Student: The target is a mannose-6-phosphate isomerase-like protein (cupin superfamily) from Actinomycetes.

Target sequence: MPEESPTVAADSLPEQPTVLVLADVHELVDDSRIPSGARWTLAEPGRQLDANLIHLPAGQRVETHTEPDLDVVLVVVAGGGSVGTPNGEQTLADGNIVWLPHGSTRNITAGDSGLSYLTVHRRRPGLQISKRPGH

Starting binder: QYEVTEDGKTFNIEETLGSSVKNFDVEAKSGVKYKILEFKDNEYKYSQQQPQKMDYTAKISDDKIVLTNPVGIKEELKLQ

Predicted structure:
Amino acid sequence: MPEESPTVAADSLPEQPTVLVLADVHELVDDSRIPSGARWTLAEPGRQLDANLIHLPAGQRVETHTEPDLDVVLVVVAGGGSVGTPNGEQTLADGNIVWLPHGSTRNITAGDSGLSYLTVHRRRPGLQISKRPGH
Amino acid sequence: QYEVTEDGKTFNIEETLGSSVKNFDVEAKSGVKYKILEFKDNEYKYSQQQPQKMDYTAKISDDKIVLTNPVGIKEELKLQ
């Protein structure tokens, strides 16, 4: 006889990972408690991605840097500005989706209204702290 | 006494910072720059400098680290 369907009641299974609504980007854009920098970061334990909502006040820059390892998707959620590369600048406007491939050299400048954006990329470990061997 | 490791580089925090607060820059293999701002009462304050300034506090106990991220959210990490 074929075995019964392996339908196991939900309350008898290991608990499923929790799906959460984490934030509202419009509320984060309006939150002036952090005038520059990260207003929200993805902080869920065990995450495989990192994400940050960044606000730059008018004229503030992310200085030129090269990211050798991470592909980054950047989504403009408010304001505008520019992204600069050795090949030139491109205007950033609200709603733009920007591809920042690994190995690229770029900067970001907030326009006169400031710039808020969400970045998403693969997680990598930050500084790791360990106990010194020995007594 | 505790070591800090980034991309395989290790340094001794207590000897590096001594008895006074000192800025101590670390650049990881990935190019990420950190500034170690202070160590006090088993608590490190440090800052990622690029691409954005991101401030962290790591409080160390015997078997864990409580990491506070730039927006104030705490995460427990195992002390290695």
């Amino acid at each position: 006889m074929p075995e019964e369907s392996p339908t196991v009641a939900a309350d008898s299974l290991p608990e499923q990972p929790t799906v959460l609504v984490l934030a509202d980007v419009h509320e984060l854009v309006d939150d002036s408690r952090i005038p520059s920098g990260a207003r929200w970061t993805l902080a869920e334990p065990g995450r495989q991605l990192d994400a940050n909502l960044i606000h730059l006040p008018a004229g503030q820059r992310v200085e030129t840097h090269t990211e050798p390892d991470l592909d980054v998707v950047l989504v403009v959620v408010a304001g505008g500005g520019s992204v600069g590369t050795p090949n030139g600048e491109q205007t950033l406007a609200d709603g733009n989706i920007v591809w920042l491939p690994h190995g690229s050299t770029r900067n970001i400048t907030a326009g006169d209204s400031g710039l808020s954006y969400l970045t998403v990329h693969r997680r990598r470990p930050g500084l790791q702290i360990s106990k010194r061997p020995g007594h | 006494q505790y070591e800090v490791t980034e991309d395989g580089k290790t340094f001794n925090i207590e000897e590096t910072l001594g008895s006074s607060v000192k800025n101590f820059d670390v650049e990881a293999k990935s190019g990420v720059k950190y500034k170690i701002l202070e160590f006090k009462d088993n608590e490190y304050k440090y800052s990622q400098q690029q691409p954005q300034k991101m401030d962290y506090t790591a409080k160390i106990s015997d078997d864990k680290i409580v990491l506070t991220n730039p927006v104030g959210i705490k995460e427990e990490l195992k002390l290695q």

Tutor: All structures and binding effects here are inferred by computation, not observed.

Student: Round 1 makes the binder substitutions E75→K and L79→G. E75 forms salt bridges with target R47 and R123, and loop residue L79 rests against target S130 and K131. What happens?

Tutor: The pair is predicted to weaken binding, so the start remains the parent sequence. The variant cannot be placed reliably. Lysine probably repels the arginines, while glycine removes a packing side chain; either could be responsible.

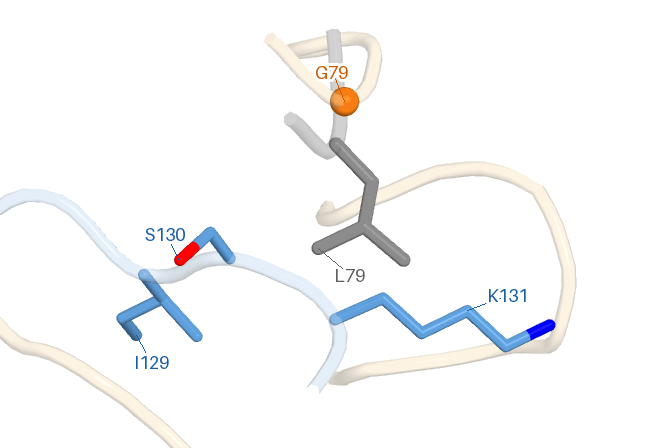
L79→G overlaid on the earlier pose near target I129, S130 and K131, with the old side chain gray, the new residue orange and target residues blue. Only one of the repeated predictions is pictured each time, with dashes for its possible hydrogen bonds; the text follows the consensus of the predictions, so the two can differ.

Student: Round 2 tries Q1→E, Y34→F and Q52→D. Q1 hydrogen-bonds and packs with target R132, Y34 touches target L127, and Q52 meets target I54 and hydrogen-bonds to Y117.

Tutor: Computed binding is about the same, and the parent sequence stays. E1 keeps only the backbone bond, F34 loses its contact, and D52 keeps both partners. Binder D7 gains a salt bridge with target R124, perhaps offsetting the losses.

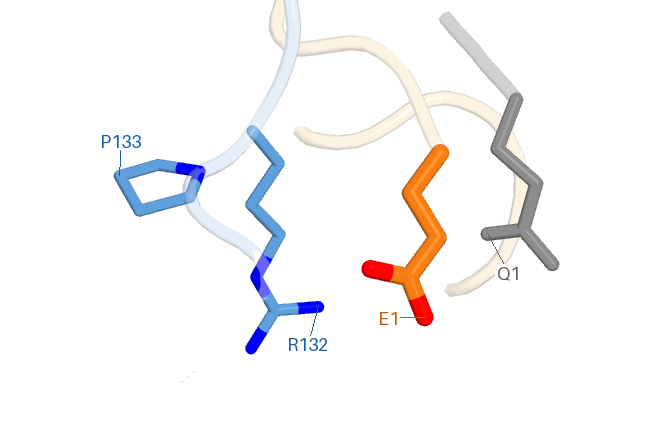
Q1→E beside target R132 and P133.

Student: Round 3 combines E3→W, Y44→L and I73→K. In strand 1, E3 pairs its backbone with target S130 and leans on R132. Y44 touches target I129, and I73 target A43.

Tutor: This variant is predicted to bind more tightly and becomes the parent sequence. Those contacts persist, and W3 also reaches target K131. Its broad ring may suit the long lysine and arginine side chains, though no substitution is isolated.

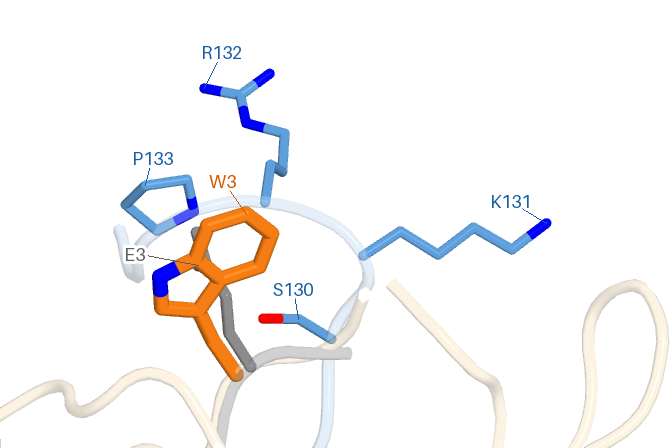
E3→W with target S130, K131, R132 and P133.

Student: What about Y46→F and D62→N in round 4? Y46 lies against target L127, and the backbone of D62 hydrogen-bonds to target K131.

Tutor: Computed binding goes down, so neither is kept. Both contacts survive, while binder N69 loses a hydrogen bond to target T41. The local contacts do not explain the drop.

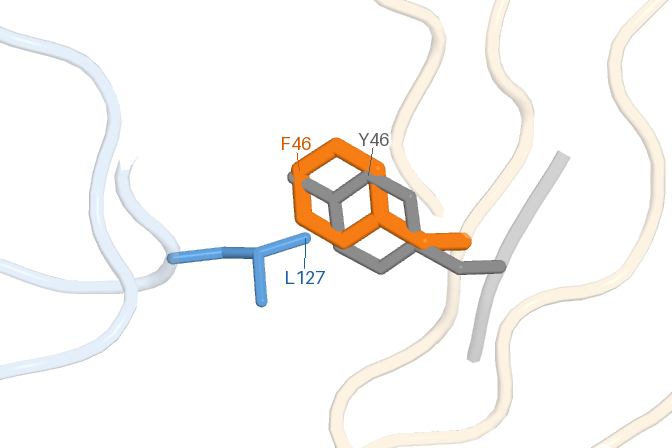
Y46→F next to target L127.

Student: Round 5 brings Y2→D and I36→M. Y2 only grazes target S130 and K131, and I36, in strand 4, hardly reaches target L127.

Tutor: The calculation favors the pair, and both carry forward. D2 has no lasting contact, but M36 settles against target L127, perhaps because methionine reaches farther. Binder F24 and Q80 also gain contacts with target S130 and K131, respectively, so the benefit may be indirect.

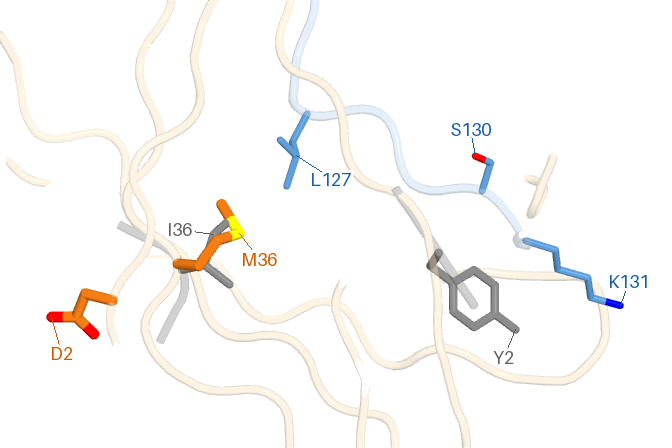
I36→M and Y2→D near target L127, S130 and K131.

Student: Round 6 restores two starting residues with D2→Y and W3→E. Neither D2 nor W3 holds a consistent target contact in this parent sequence.

Tutor: Together they are predicted to weaken binding greatly and are dropped. Y2 meets target K131, and E3 target S130 and R132, but the binder shifts and its N12 and F24 lose their packing on that stretch. The rearrangement may cost more than it gains, though the contacts leave the size of the loss unexplained.

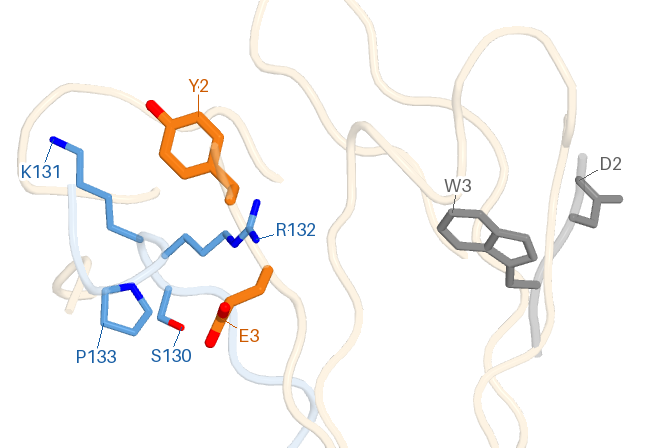
W3→E and D2→Y near target S130 to P133, with the old binder overlaid on the new pose.

Student: Round 7 tests F24→I and L79→V. Both old residues touch target S130 and K131, and L79 also reaches target I129.

Tutor: Predicted binding hardly changes, and the parent sequence stands. Each smaller side chain retains only target K131. New contacts, including a backbone bond from binder N23 to target R132, may compensate.

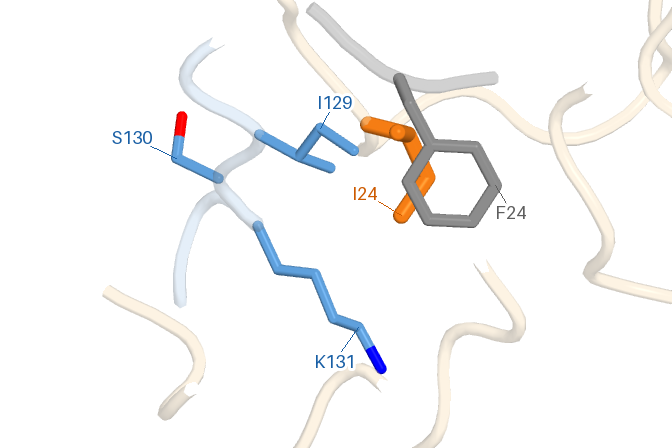
F24→I beside target I129, S130 and K131.

Student: Round 8 has D25→E, I65→V and E75→V. D25 pairs its backbone with target S130 and forms a salt bridge with R132. I65 touches target I129, and E75 bridges to target R123.

Tutor: Computed binding falls sharply, so none is retained. No dependable bound arrangement emerges. Losing a charge pair and shortening a hydrophobic contact are plausible causes, but the substitutions cannot be separated.

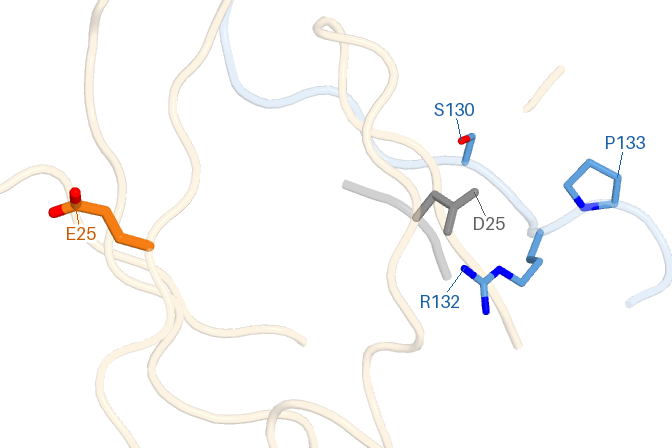
D25→E overlaid on the earlier pose near target S130, R132 and P133.

Student: How do D2→Y and E6→L fare in round 9? Both sit in strand 1, where neither old residue steadily touches the target.

Tutor: They are predicted to strengthen binding and enter the parent sequence. The binder shifts, putting Y2 against target I129 and K131 and L6 against target L127, while W3 pairs with the backbone of target S130. Trading acidic groups for nonpolar surface probably suits this partly hydrophobic strand. D2→Y also appears in round 6, so its companion substitution seems to matter.

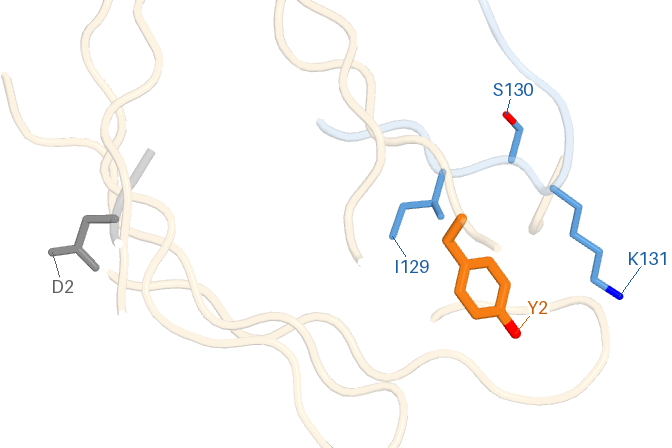
D2→Y near target I129, S130 and K131, with the old binder overlaid on the new pose.

Student: Round 10 alters loops with Q50→H and D63→N. Q50 brushes target H65, and D63 has no regular target partner.

Tutor: The calculation is essentially indifferent, and neither is adopted. H50 still only brushes target H65 and N63 stays unengaged, which suggests both are peripheral.

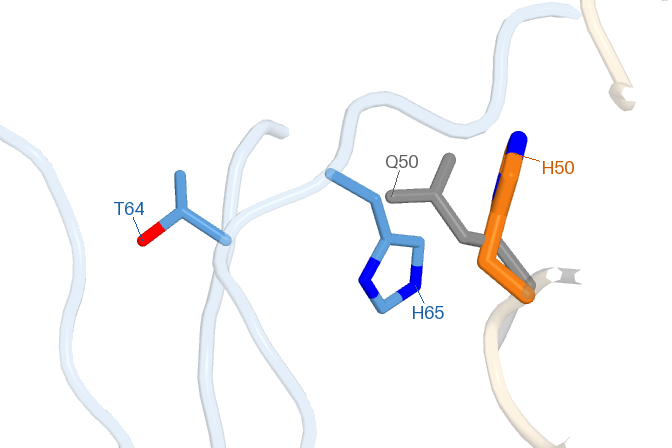
Q50→H beside target T64 and H65.

Student: Round 11 makes V4→A and Y46→T. V4 lightly contacts target L127, Q128 and I129, while Y46 rests on target L127.

Tutor: The variant is predicted to bind much more weakly and is set aside. Its position on the target is uncertain. Shrinking both side chains may remove support for the target strand or loosen the binder's own fold.

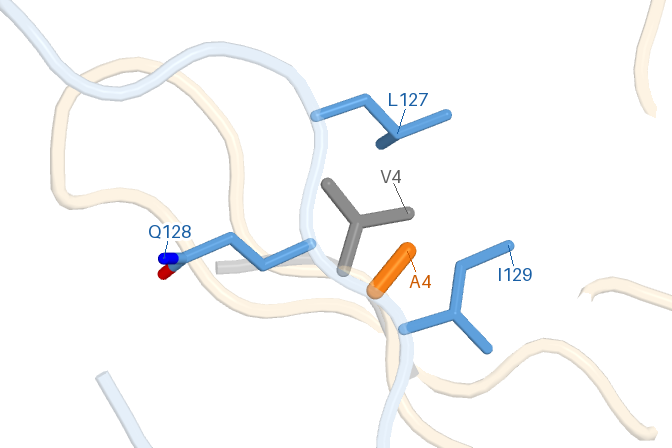
V4→A with target L127, Q128 and I129.

Student: Round 12 tries G31→M, V71→S and E75→Q. G31 has no stable contact, V71 nestles against target A38 through T41, and E75 bridges to target R47 and R123.

Tutor: The set is strongly disfavored by the calculation, leaving the parent sequence unchanged. M31 reaches target H65, but S71 and Q75 make only glancing contacts. The lost packing and salt bridges probably outweigh that gain.

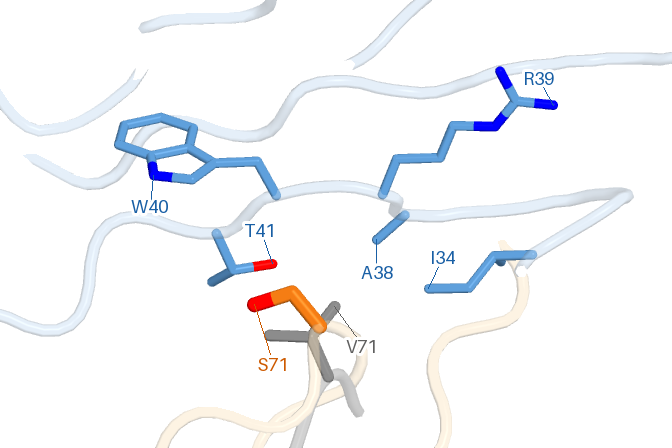
V71→S among target I34, A38, R39, W40 and T41.

Student: Round 13 pairs W3→E with Q52→N. W3 bonds to the backbone of target S130 and covers R132 and P133. Binder Q52 now just rests on target I54.

Tutor: Computed binding goes up, giving a new parent sequence. E3 keeps target S130 and R132, and binder Q1 regains its backbone bond to target R132. Binder N52 keeps target I54 and adds a hydrogen bond to target Y117, which the shorter amide may fit better. Tryptophan thus seems dispensable here, although neither substitution earns the credit alone.

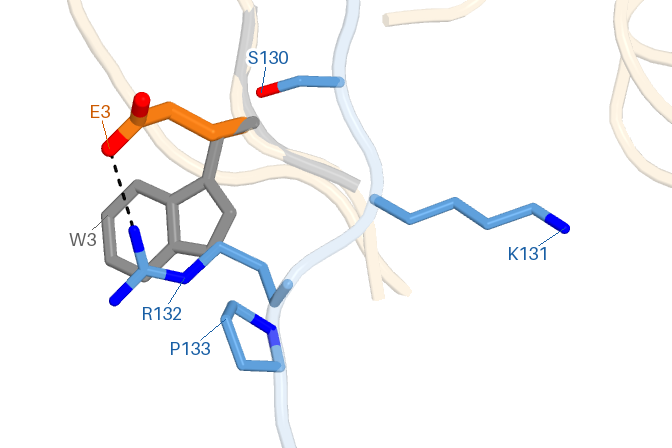
W3→E alongside target S130, K131, R132 and P133.

Student: What of K78→L and L79→W in round 14? K78 skims target I129, and L79 sits against target I129 and S130.

Tutor: They are predicted to weaken binding and are not kept. L78 makes no persistent contact, while W79 adds target K131 and binder V4 loses target I129. The bulky ring might disturb neighboring packing.

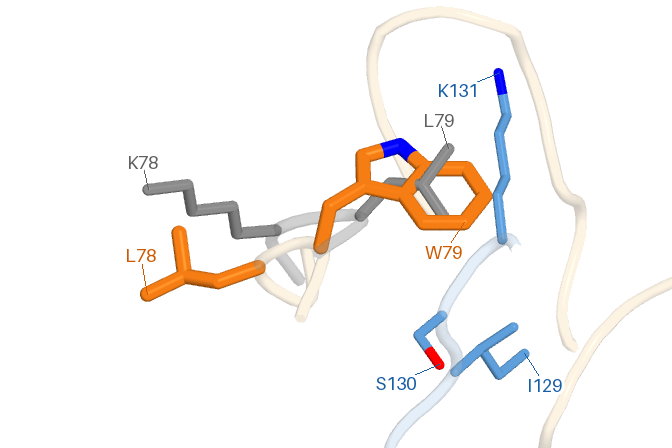
L79→W and K78→L near target I129, S130 and K131.

Student: Round 15 uses P51→I and E75→Q. Loop residue P51 touches target H65, and E75 pairs with target R47 and R123.

Tutor: Predicted binding drops steeply, so the parent sequence holds. I51 meets target V62 instead, and binder N52 loses target I54 and Y117. Neutral Q75 scarcely reaches the arginines. Both a reshaped loop and the missing charge could contribute.

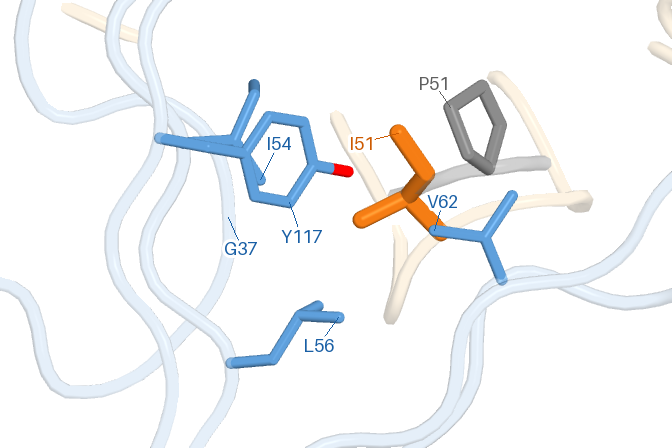
P51→I near target I54, L56, V62 and Y117, with the old binder overlaid on the new pose.

Student: Round 16 introduces V32→Y and Q50→S. V32 has marginal contact with target R124, as Q50 does with target T64 and H65.

Tutor: The calculation disfavors the pair, and it is discarded. Y32 hydrogen-bonds to target E67 and R124, and S50 grazes target E63. However, binder D7 loses its bonds to the backbone of target G126, which may matter more.

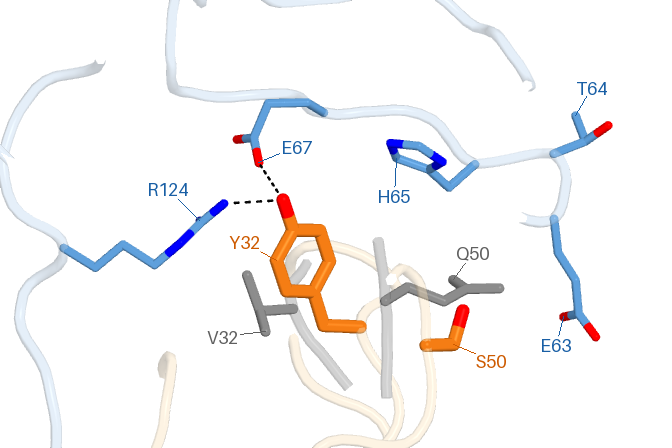
V32→Y and Q50→S with target E63, T64, H65, E67 and R124.

Student: Round 17 combines D7→A, I60→R and E75→I. D7 touches target R124 and bonds to G126, I60 lies against target I129, and E75 bridges to target R47 and R123.

Tutor: This variant is predicted to bind far more weakly and is not carried forward. A7 and R60 disengage, and I75 touches only target A43. Hydrogen bonds, hydrophobic packing and salt bridges disappear together, so the cost may be shared.

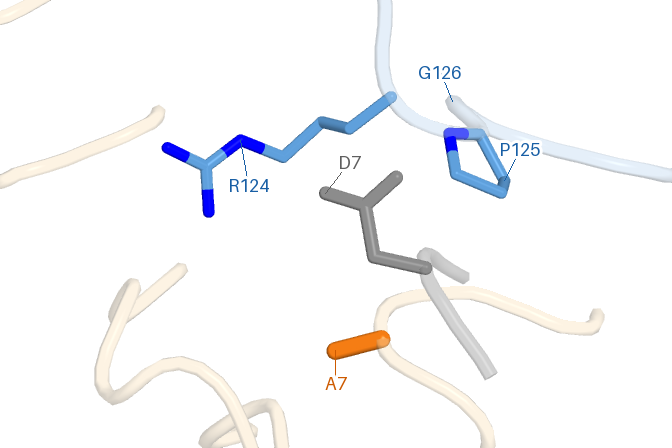
D7→A beside target R124, P125 and G126.

Student: Which design ranks highest overall?

Tutor: The one from round 13, which has a confidently modelled interface and is predicted to bind far more tightly than the start. Its net substitutions are E6→L, I36→M, Y44→L, Q52→N and I73→K.

Its sequence: QYEVTLDGKTFNIEETLGSSVKNFDVEAKSGVKYKMLEFKDNELKYSQQQPNKMDYTAKISDDKIVLTNPVGKKEELKLQ

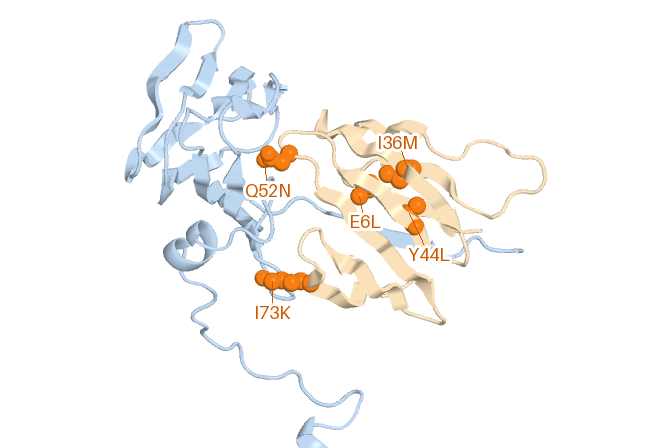
The final complex, with the target pale blue, the binder pale orange and side chains that differ from the start as orange spheres.

Student: What does this target want from a binder?

Tutor: The predictions favor backbone pairing between binder residues 1 to 7 and target G126 to R132, supported by nonpolar side chains. Binder L6, Y46 and L77 surround target L127, while binder Y2, V4, I60, I65 and L79 surround target I129.

Elsewhere they favor hydrophobic V71 against target A38 through T41, P51 against target H65, and a small hydrogen-bonding side chain at binder position 52 facing target Y117. Position 75 appears to need an acid for target R47 and R123: every variant replacing E75 is disfavored, although none changes it alone.

The calculations argue against removing that charge, shrinking binder V4 and Y46 together, putting a charge at position 60 or disturbing D7's hydrogen bonds. These lessons come from combined substitutions, and an added contact does not by itself mean tighter predicted binding.